# Reshaping an antibody interface against a DUF6898 protein

Our target is a DUF6898 domain-containing protein from Alphaproteobacteria.

Target sequence: MNYAPDTGRGAGQPVRLGEVLFEFSAVGNSVKVCAVDTDTLVEATIFGPVSAGEPALRHAALQKLRYVLRKKQAEADTNKRLYA

Starting antibody Fv, numbered sequentially along each chain: VH: QVQLTESGPGLVAPSQSLSITCTVSGFPLRIAIVHWVRQPPGKGLEWLVVIRPRDSTSYNSALKSRLSISKDNSKSQVFLKMNSLQTDDTAMYYCARASTLEYWGQGTTLTVSS VL: DIELTQSPATLSVTPGDSVSLSCRASQSISDYLHWYQQKSHESPRLLIKYANELLSGIPSRFSGSGSGTDFTLSINSVETEDFGMYFCQQNKDYPWTFGGGTKLEIK

Backbone model:
């Protein structure tokens, strides 16, 4: 199943990612998925059921990674204004 | 703080081999993408090679027969080897990180001279 | 290999002038074009990524434009610290390639 790109509906502008490294590990009946943006080295982790399947787990991890990156960028912009 | 630092022999005779090391800190090498780029004195920049997570590599095809790249994640070191050195391999050698080369080392000079 | 042609080779300007530097690709690279500054005895410094995205900490007088094959780096009101070499670079396809550079020098 092909994902549509994040169009930014209801959110800020999309964050451009580098190559994303995904690592899957079993944790009981769940799967831990770590997604890493290799450009920024920011990580996001999600847990999901084995039954969700790899594509859904990858998508969820990627969406959390985009959220974390957006949050970090917003924090950096705020700090610059405060200390400028 | 992200840092990359190159180290190498400085002076090498023609036909010998280069071995230079990029030591990184401030990030785990295992999940990073690292490139080598060189610059002959007074000239432009030439991309050489990249190493990625899980040791995936891509080489500049013009130099591929003479280059090899490897790394040791536990030592945070990336290694560049170049064989059959000639005087026109004289350059500053840089390592750099990320898909847009945002972080650069200071470079290490290689002079190939008898 | 994708060839990048920068022009002019040298720009001689007075501080306060506004300038544009050109980079032309031998085939379309979409927006995969990045701009670097290099001062004497220093490593290159990334200024703009993906044609028009200004890096954090780079002054707003720098801007980039273009897509496909024709790209421009603009400096509005050049300051004395801006003199040096400027390189464009593409990461659309391997091998990654750089332009030959434009030297920005004081008139």
């Amino acid at each position: 199943m092909n994902y549509a790109p994040d169009t930014g509906r209801g959110a800020g502008q999309p964050v451009r990612l580098g190559e994303v490294l995904f690592e899957f590990s079993a944790v009981g009946n769940s799967v831990k998925v770590c997604a890493v943006d290799t450009d920024t080295l920011v990580e996001a982790t999600i847990f999901g059921p084995v039954s969700a399947g790899e594509p859904a787990l990858r998508h969820a991890a990627l969406q959390k990674l985009r959220y974390v990156l957006r949050k970090k960028q917003a924090e950096a912009d705020t700090n610059k204004r405060l200390y400028a | 703080q992200v840092q990359l630092t190159e180290s190498g022999p400085g002076l090498v005779a023609p036909s010998q081999s280069l071995s230079i090391t990029c030591t990184v800190s401030g990030f785990p090498l295992r999940i990073a993408i690292v490139h080598w780029v060189r610059q002959p004195p007074g000239k432009g920049l030439e991309w050489l090679v990249v190493i990625r997570p899980r040791d995936s590599t891509s080489y500049n095809s013009a130099l591929k027969s003479r280059l090899s790249i490897s790394k040791d994640n536990s030592k945070s070191q990336v290694f560049l080897k170049m064989n059959s050195l000639q005087t026109d391999d004289t350059a500053m050698y840089y390592c750099a990180r990320a898909s847009t080369l945002e972080y650069w080392g200071q470079g290490t000079t290689l002079t190939v001279s008898s | 290999d994708i060839e990048l042609t920068q022009s002019p080779a040298t720009l001689s300007v007075t501080p306060g002038d506004s300038v544009s530097l050109s980079c032309r690709a031998s085939q379309s690279i979409s927006d995969y074009l990045h701009w670097y500054q290099q001062k004497s005895h220093e490593s290159p410094r990334l200024l703009i990524k993906y044609a028009n995205e200004l890096l954090s900490g780079i002054p707003s007088r720098f801007s980039g434009s273009g897509s496909g094959t024709d790209f421009t780096l603009s400096i509005n009101s050049v300051e004395t610290e801006d003199f040096g070499m400027y390189f464009c670079q593409q990461n659309k396809d391997y091998p990654w390639t750089f332009g030959g550079g434009t030297k920005l020098e004081i008139k």

Every structure and binding effect we discuss comes from computation rather than measurement.

## Trial 1

We begin with heavy-chain R54Y and T100N, plus light-chain Y50W and W96Y. The variant's engagement with the target likely intensifies.

Look at position 54, in CDR-H2. Arginine hydrogen-bonds to the backbone of target F22, whereas tyrosine rests against target L21 and hydrogen-bonds to E23. A ring with a hydroxyl plausibly suits those greasy and acidic neighbors. Light-chain W50 leans on target R16, as tyrosine did, and the other two positions make no lasting contact. We can't divide the credit, but all four substitutions go forward in our new parent, the best design so far.

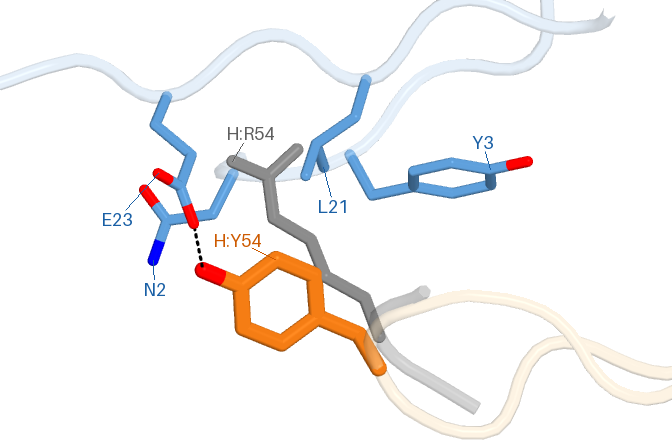
Heavy-chain R54Y near target L21 and E23, with the old binder overlaid on the new pose and, as in every close-up, the old side chain gray, the new orange and target residues blue. The close-ups each come from a single predicted structure, whose polar contacts are dashed; only those that persist from model to model count as bonds in the text.

## Trial 2

Next come heavy-chain I31T and S56T. The pair appears highly detrimental to predicted binding, so we keep the parent.

I31, in CDR-H1, nestles against target L21 and L41, while S56 has no regular partner. The variant can't be placed reliably, so we have no new contacts to read. My suspicion falls on putting a smaller, polar threonine against leucines.

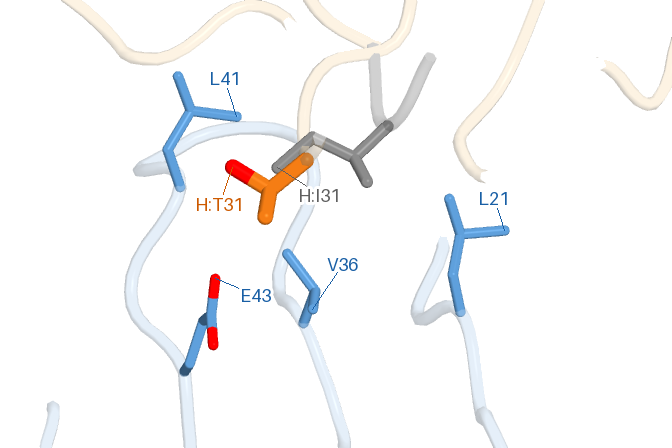
Heavy-chain I31T beside target L21, V36 and L41.

## Trial 3

Now take heavy-chain I33N with light-chain Y94T. With these in place, predicted binding falls sharply, and the parent stays.

I33 lies against target E19 and T38, and Y94, in CDR-L3, hydrogen-bonds to E19. The variant's position is uncertain. Asparagine offers less nonpolar surface and threonine has less reach than tyrosine, so either could matter.

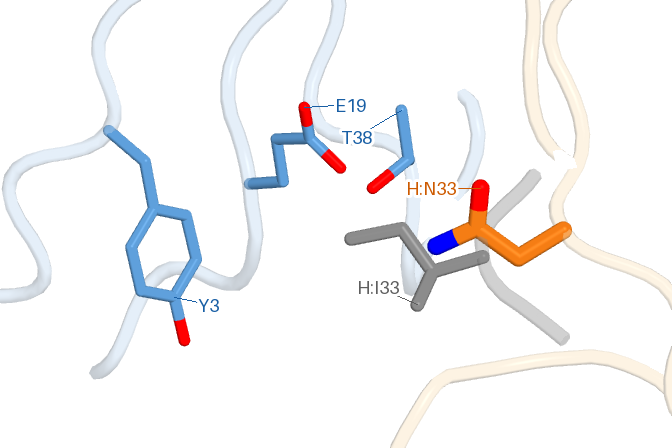
Heavy-chain I33N with target E19 and T38.

## Trial 4

Here we make heavy-chain E102Q and light-chain D31E. In this variant, the modelled bond with the target is stronger than in the parent, and both substitutions carry forward.

Position 102 has no steady contact either way. E31, in CDR-L1, keeps aspartate's salt bridge to target R16 with a longer side chain. The pose also shifts: light-chain W50 now reaches target L17 and G18, and light-chain N52 hydrogen-bonds to R16. Perhaps the extra length lets this loop settle more snugly, though removing the charge at 102 may contribute.

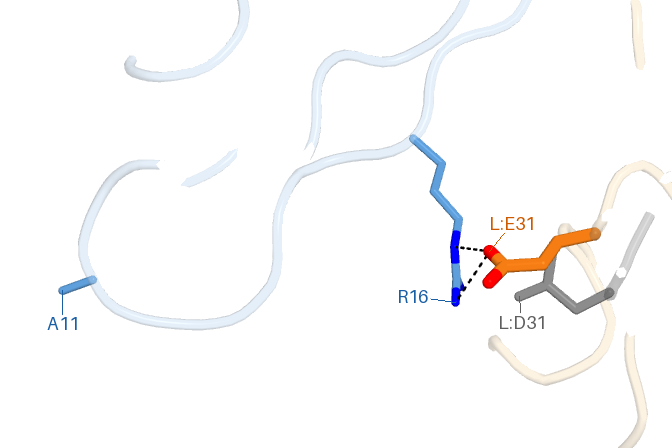
Light-chain D31E near target A11 and R16.

## Trial 5

Consider two charge reversals, heavy-chain R30E and light-chain E53R. The variant's engagement with the target likely fades dramatically, and we set it aside.

In the parent, R30 forms a salt bridge with target E23, and E53 with target R16. No trustworthy pose emerges afterward. Each substitution would bring like charges together, so repulsion is a natural explanation.

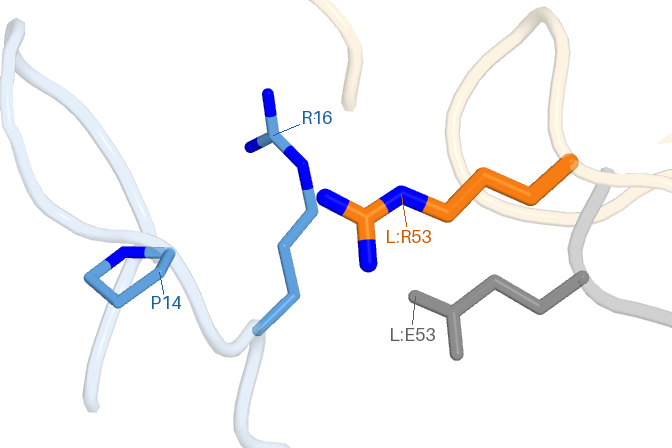
Light-chain E53R near target P14 and R16.

## Trial 6

We combine heavy-chain R30K and I33Q with light-chain S56G and Y96W. The set appears very damaging to predicted binding, so the parent stands.

Again the placement is unreliable. Lysine preserves the charge facing target E23, S56 has no steady contact to lose, and Y96, which only grazes target E19, reverts to its starting tryptophan. That makes polar glutamine at 33, beside target E19 and T38, a reasonable but unproven suspect.

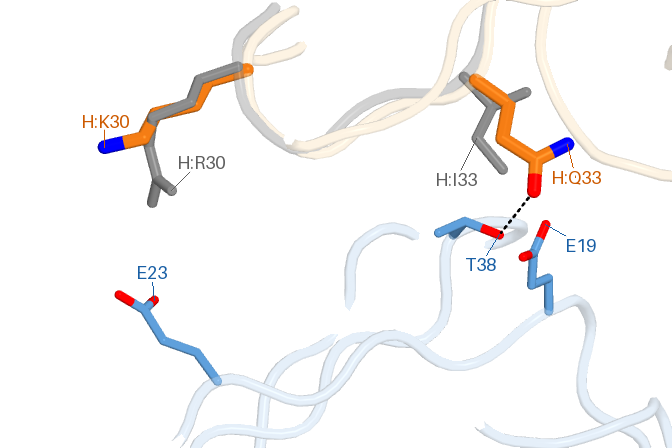
Heavy-chain I33Q and R30K with target E19, E23 and T38.

## Trial 7

Now we try heavy-chain I31V, Y54K and A98R, with light-chain W50Y. With these in place, computed binding drops steeply, and none is kept.

All four positions touch the target in the parent, and the variant has no dependable pose. Valine trims the side chain facing target L21 and L41, lysine removes the ring beside L21, arginine adds bulk at D39, and tyrosine shrinks the cover over R16 through G18. We can't single one out.

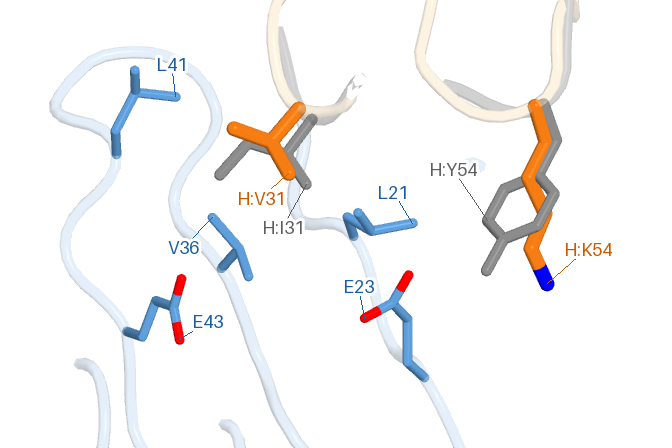
Heavy-chain I31V and Y54K, overlaid on the earlier pose, near target L21, E23, V36, L41 and E43.

## Trial 8

Take heavy-chain I33T and N100E. Here the predicted bond with the target is far weaker than in the parent, which we retain.

The model can't settle on a placement. Once more, a polar residue replaces the isoleucine against target E19 and T38. But N100 brushes target D39, so glutamate there could also introduce repulsion.

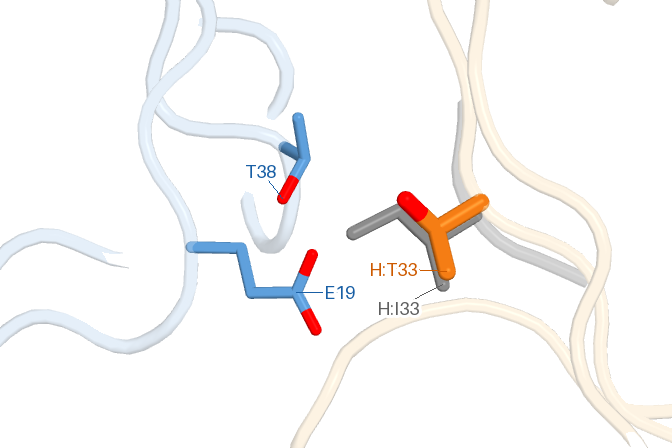
Heavy-chain I33T, overlaid on the earlier pose, beside target E19 and T38.

## Trial 9

We turn to heavy-chain R97Y and light-chain E53Q. The variant's engagement likely fades a great deal, leaving the parent in place.

R97, in CDR-H3, hydrogen-bonds to the backbone of target D39 and lies along L41. A rigid tyrosine may struggle to do both, and glutamine at 53 gives up the charge pairing with target R16. Without a credible pose, both explanations remain open.

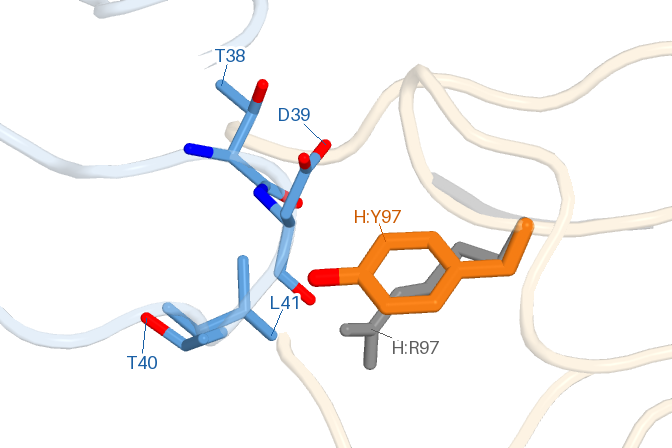
Heavy-chain R97Y, overlaid on the earlier pose, near target T38 through L41.

## Trial 10

Next are heavy-chain R97A and light-chain Y94R. These appear strongly detrimental to modelled binding, and we discard them.

This complex is also too uncertain to read. Arginine at 94 could in principle pair with target E19, as tyrosine's hydroxyl does. Alanine at 97, however, has neither arginine's reach toward target L41 nor its side-chain donors for the D39 backbone, which may be the greater cost.

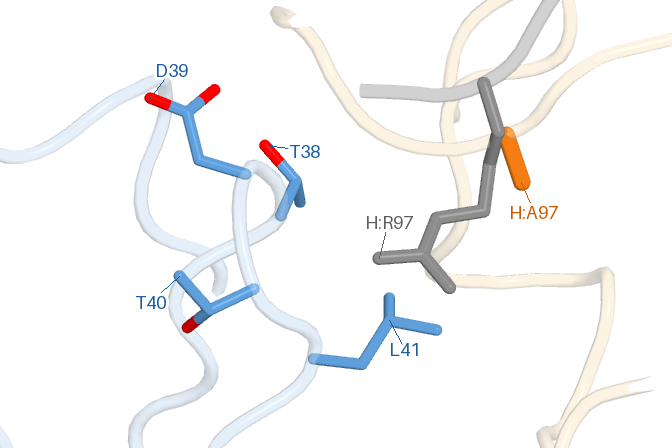
Heavy-chain R97A near target T38 through L41.

## Trial 11

We revisit heavy-chain I31V and A98R and light-chain W50Y, now with light-chain N52S. With these in place, predicted binding falls a long way, so the parent continues.

This time we can inspect a pose, and it has shifted. V31 touches target L21 and V36 but loses L41. R98 adds a hydrogen bond to target D39's backbone, while heavy-chain R97 leaves L41 and heavy-chain P28 meets it. Y50 touches only target R16, losing tryptophan's backbone hydrogen bond to it, and S52 lets go of R16. The new contacts apparently don't repay the losses.

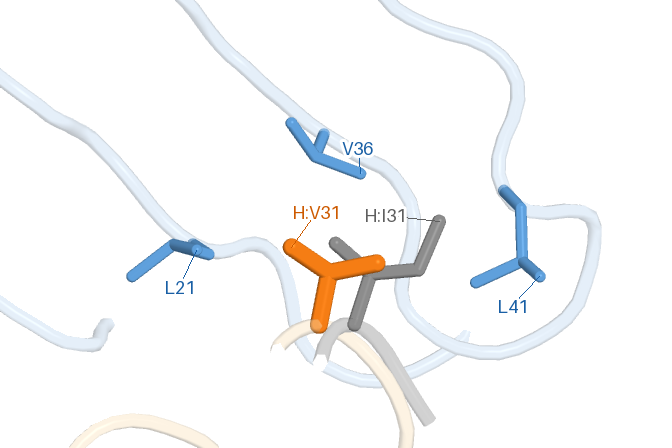
Heavy-chain I31V, with the old binder overlaid on the new pose, near target L21, V36 and L41.

## Trial 12

Now we have heavy-chain Y54R with light-chain W50V, N52E and S56D. The computed bond with the target is much weaker than in the parent, and we keep none of them.

R54 still touches target L21 but trades E23 for the F22 backbone. V50 loses target L17 and G18 and the hydrogen bond to R16. Notice that E52, despite its complementary charge, doesn't hold R16. Light-chain Y94 also releases target E19. D56 gains a salt bridge to target K80, but that seems too little to offset the loosened grip around R16.

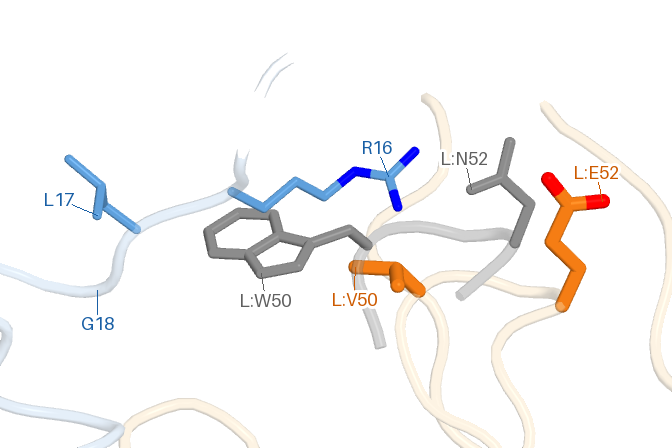
Light-chain W50V and N52E beside target R16, L17 and G18.

## Trial 13

Consider heavy-chain F27W, Y54N and R97N, with light-chain E31Q. Engagement with the target likely fades severely, and the parent is unchanged.

With no reliable pose, we reason from the parent. Tryptophan may crowd target L41, where F27 sits. The asparagines shorten the side chains reaching target L21 and D39, and glutamine removes a charge facing R16. Any of these could contribute.

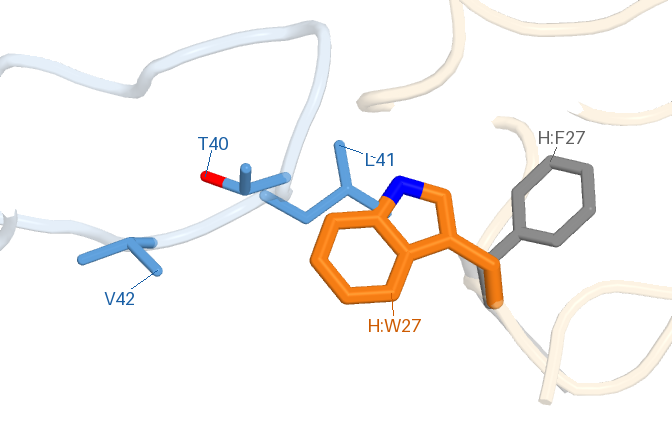
Heavy-chain F27W, overlaid on the earlier pose, near target T40, L41 and V42.

## Trial 14

Here we pair heavy-chain S58N with light-chain Y94H. The pair appears beneficial to predicted binding and gives us a new parent.

Position 58 makes no steady contact before or after, and histidine drops tyrosine's hydrogen bond to target E19. Meanwhile, heavy-chain R52 now nestles against E19 as well as forming its salt bridge. The contacts don't fully explain the gain, but the tyrosine bond looks dispensable, which points suspicion in trial 3 toward heavy-chain I33N.

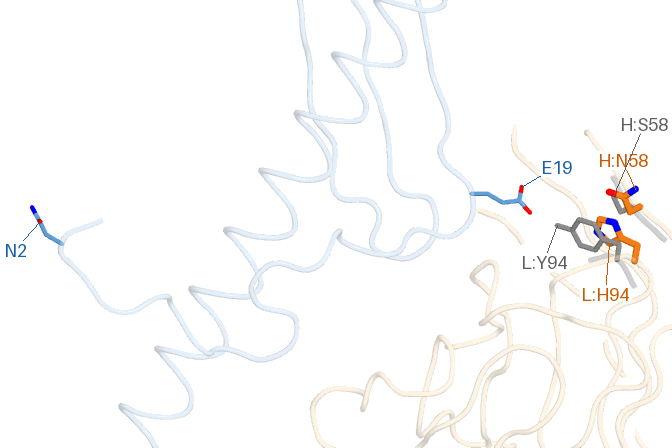
Light-chain Y94H and heavy-chain S58N near target N2 and E19.

## Trial 15

We make heavy-chain F27Y, R30T and R52K, plus light-chain W50I. With these in place, modelled binding falls heavily, and we stay with the parent.

The variant's placement is unresolved. Tyrosine adds a hydroxyl near target L41, threonine can't form the E23 salt bridge, and lysine changes the geometry at E19. Isoleucine also lacks tryptophan's broad face for target R16 through G18. These effects can't be separated.

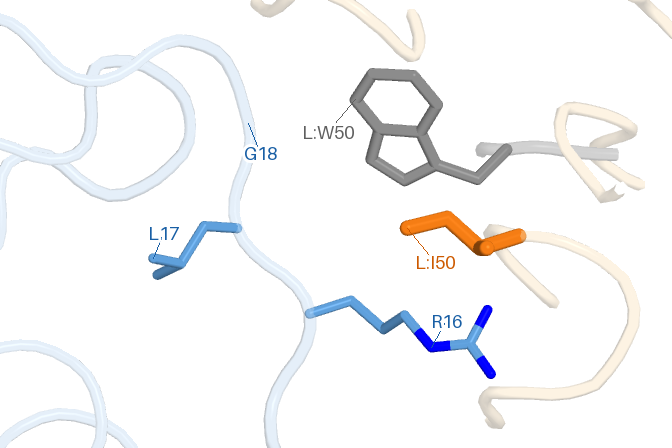
Light-chain W50I beside target R16, L17 and G18.

## What the predictions favor

The best design comes from trial 14. It carries heavy-chain R54Y, S58N, T100N and E102Q, and light-chain D31E, Y50W, Y94H and W96Y. It is predicted to bind far better than the start, with a confidently modelled interface.

Its sequence: VH: QVQLTESGPGLVAPSQSLSITCTVSGFPLRIAIVHWVRQPPGKGLEWLVVIRPYDSTNYNSALKSRLSISKDNSKSQVFLKMNSLQTDDTAMYYCARASNLQYWGQGTTLTVSS VL: DIELTQSPATLSVTPGDSVSLSCRASQSISEYLHWYQQKSHESPRLLIKWANELLSGIPSRFSGSGSGTDFTLSINSVETEDFGMYFCQQNKDHPYTFGGGTKLEIK

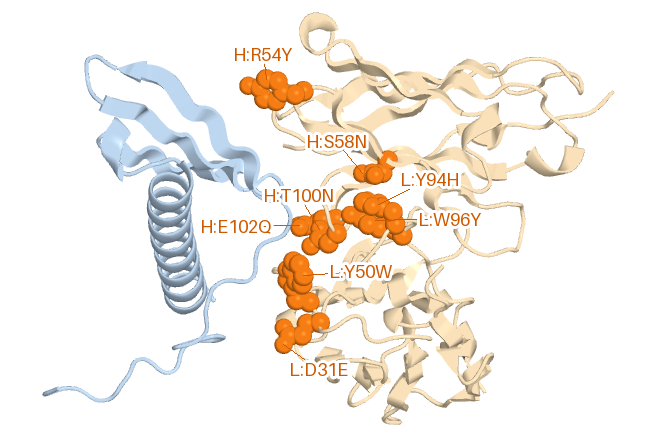
The final complex, with the target pale blue, the binder pale orange and side chains that differ from the start as orange spheres.

So what does this target want? Substitutions always came in groups, so we are inferring each position's preference.

Around target R16, the predictions favor light-chain acids at 31 and 53, a hydrogen-bonding asparagine at 52, and a broad tryptophan at 50 that extends over L17 and G18.

On the heavy chain, they favor nonpolar F27, I31 and P53 against target L21 and L41, and I33 against E19 and T38. Arginines at 30 and 52 answer target E23 and E19, while Y54 spans L21 and E23. Target D39 is held by long R97, small A98 and hydrogen-bonding S99.

The predictions argue against reversing those charges, putting polar residues at heavy-chain 31 or 33, replacing heavy-chain R97, or shrinking light-chain W50 once it covers that loop.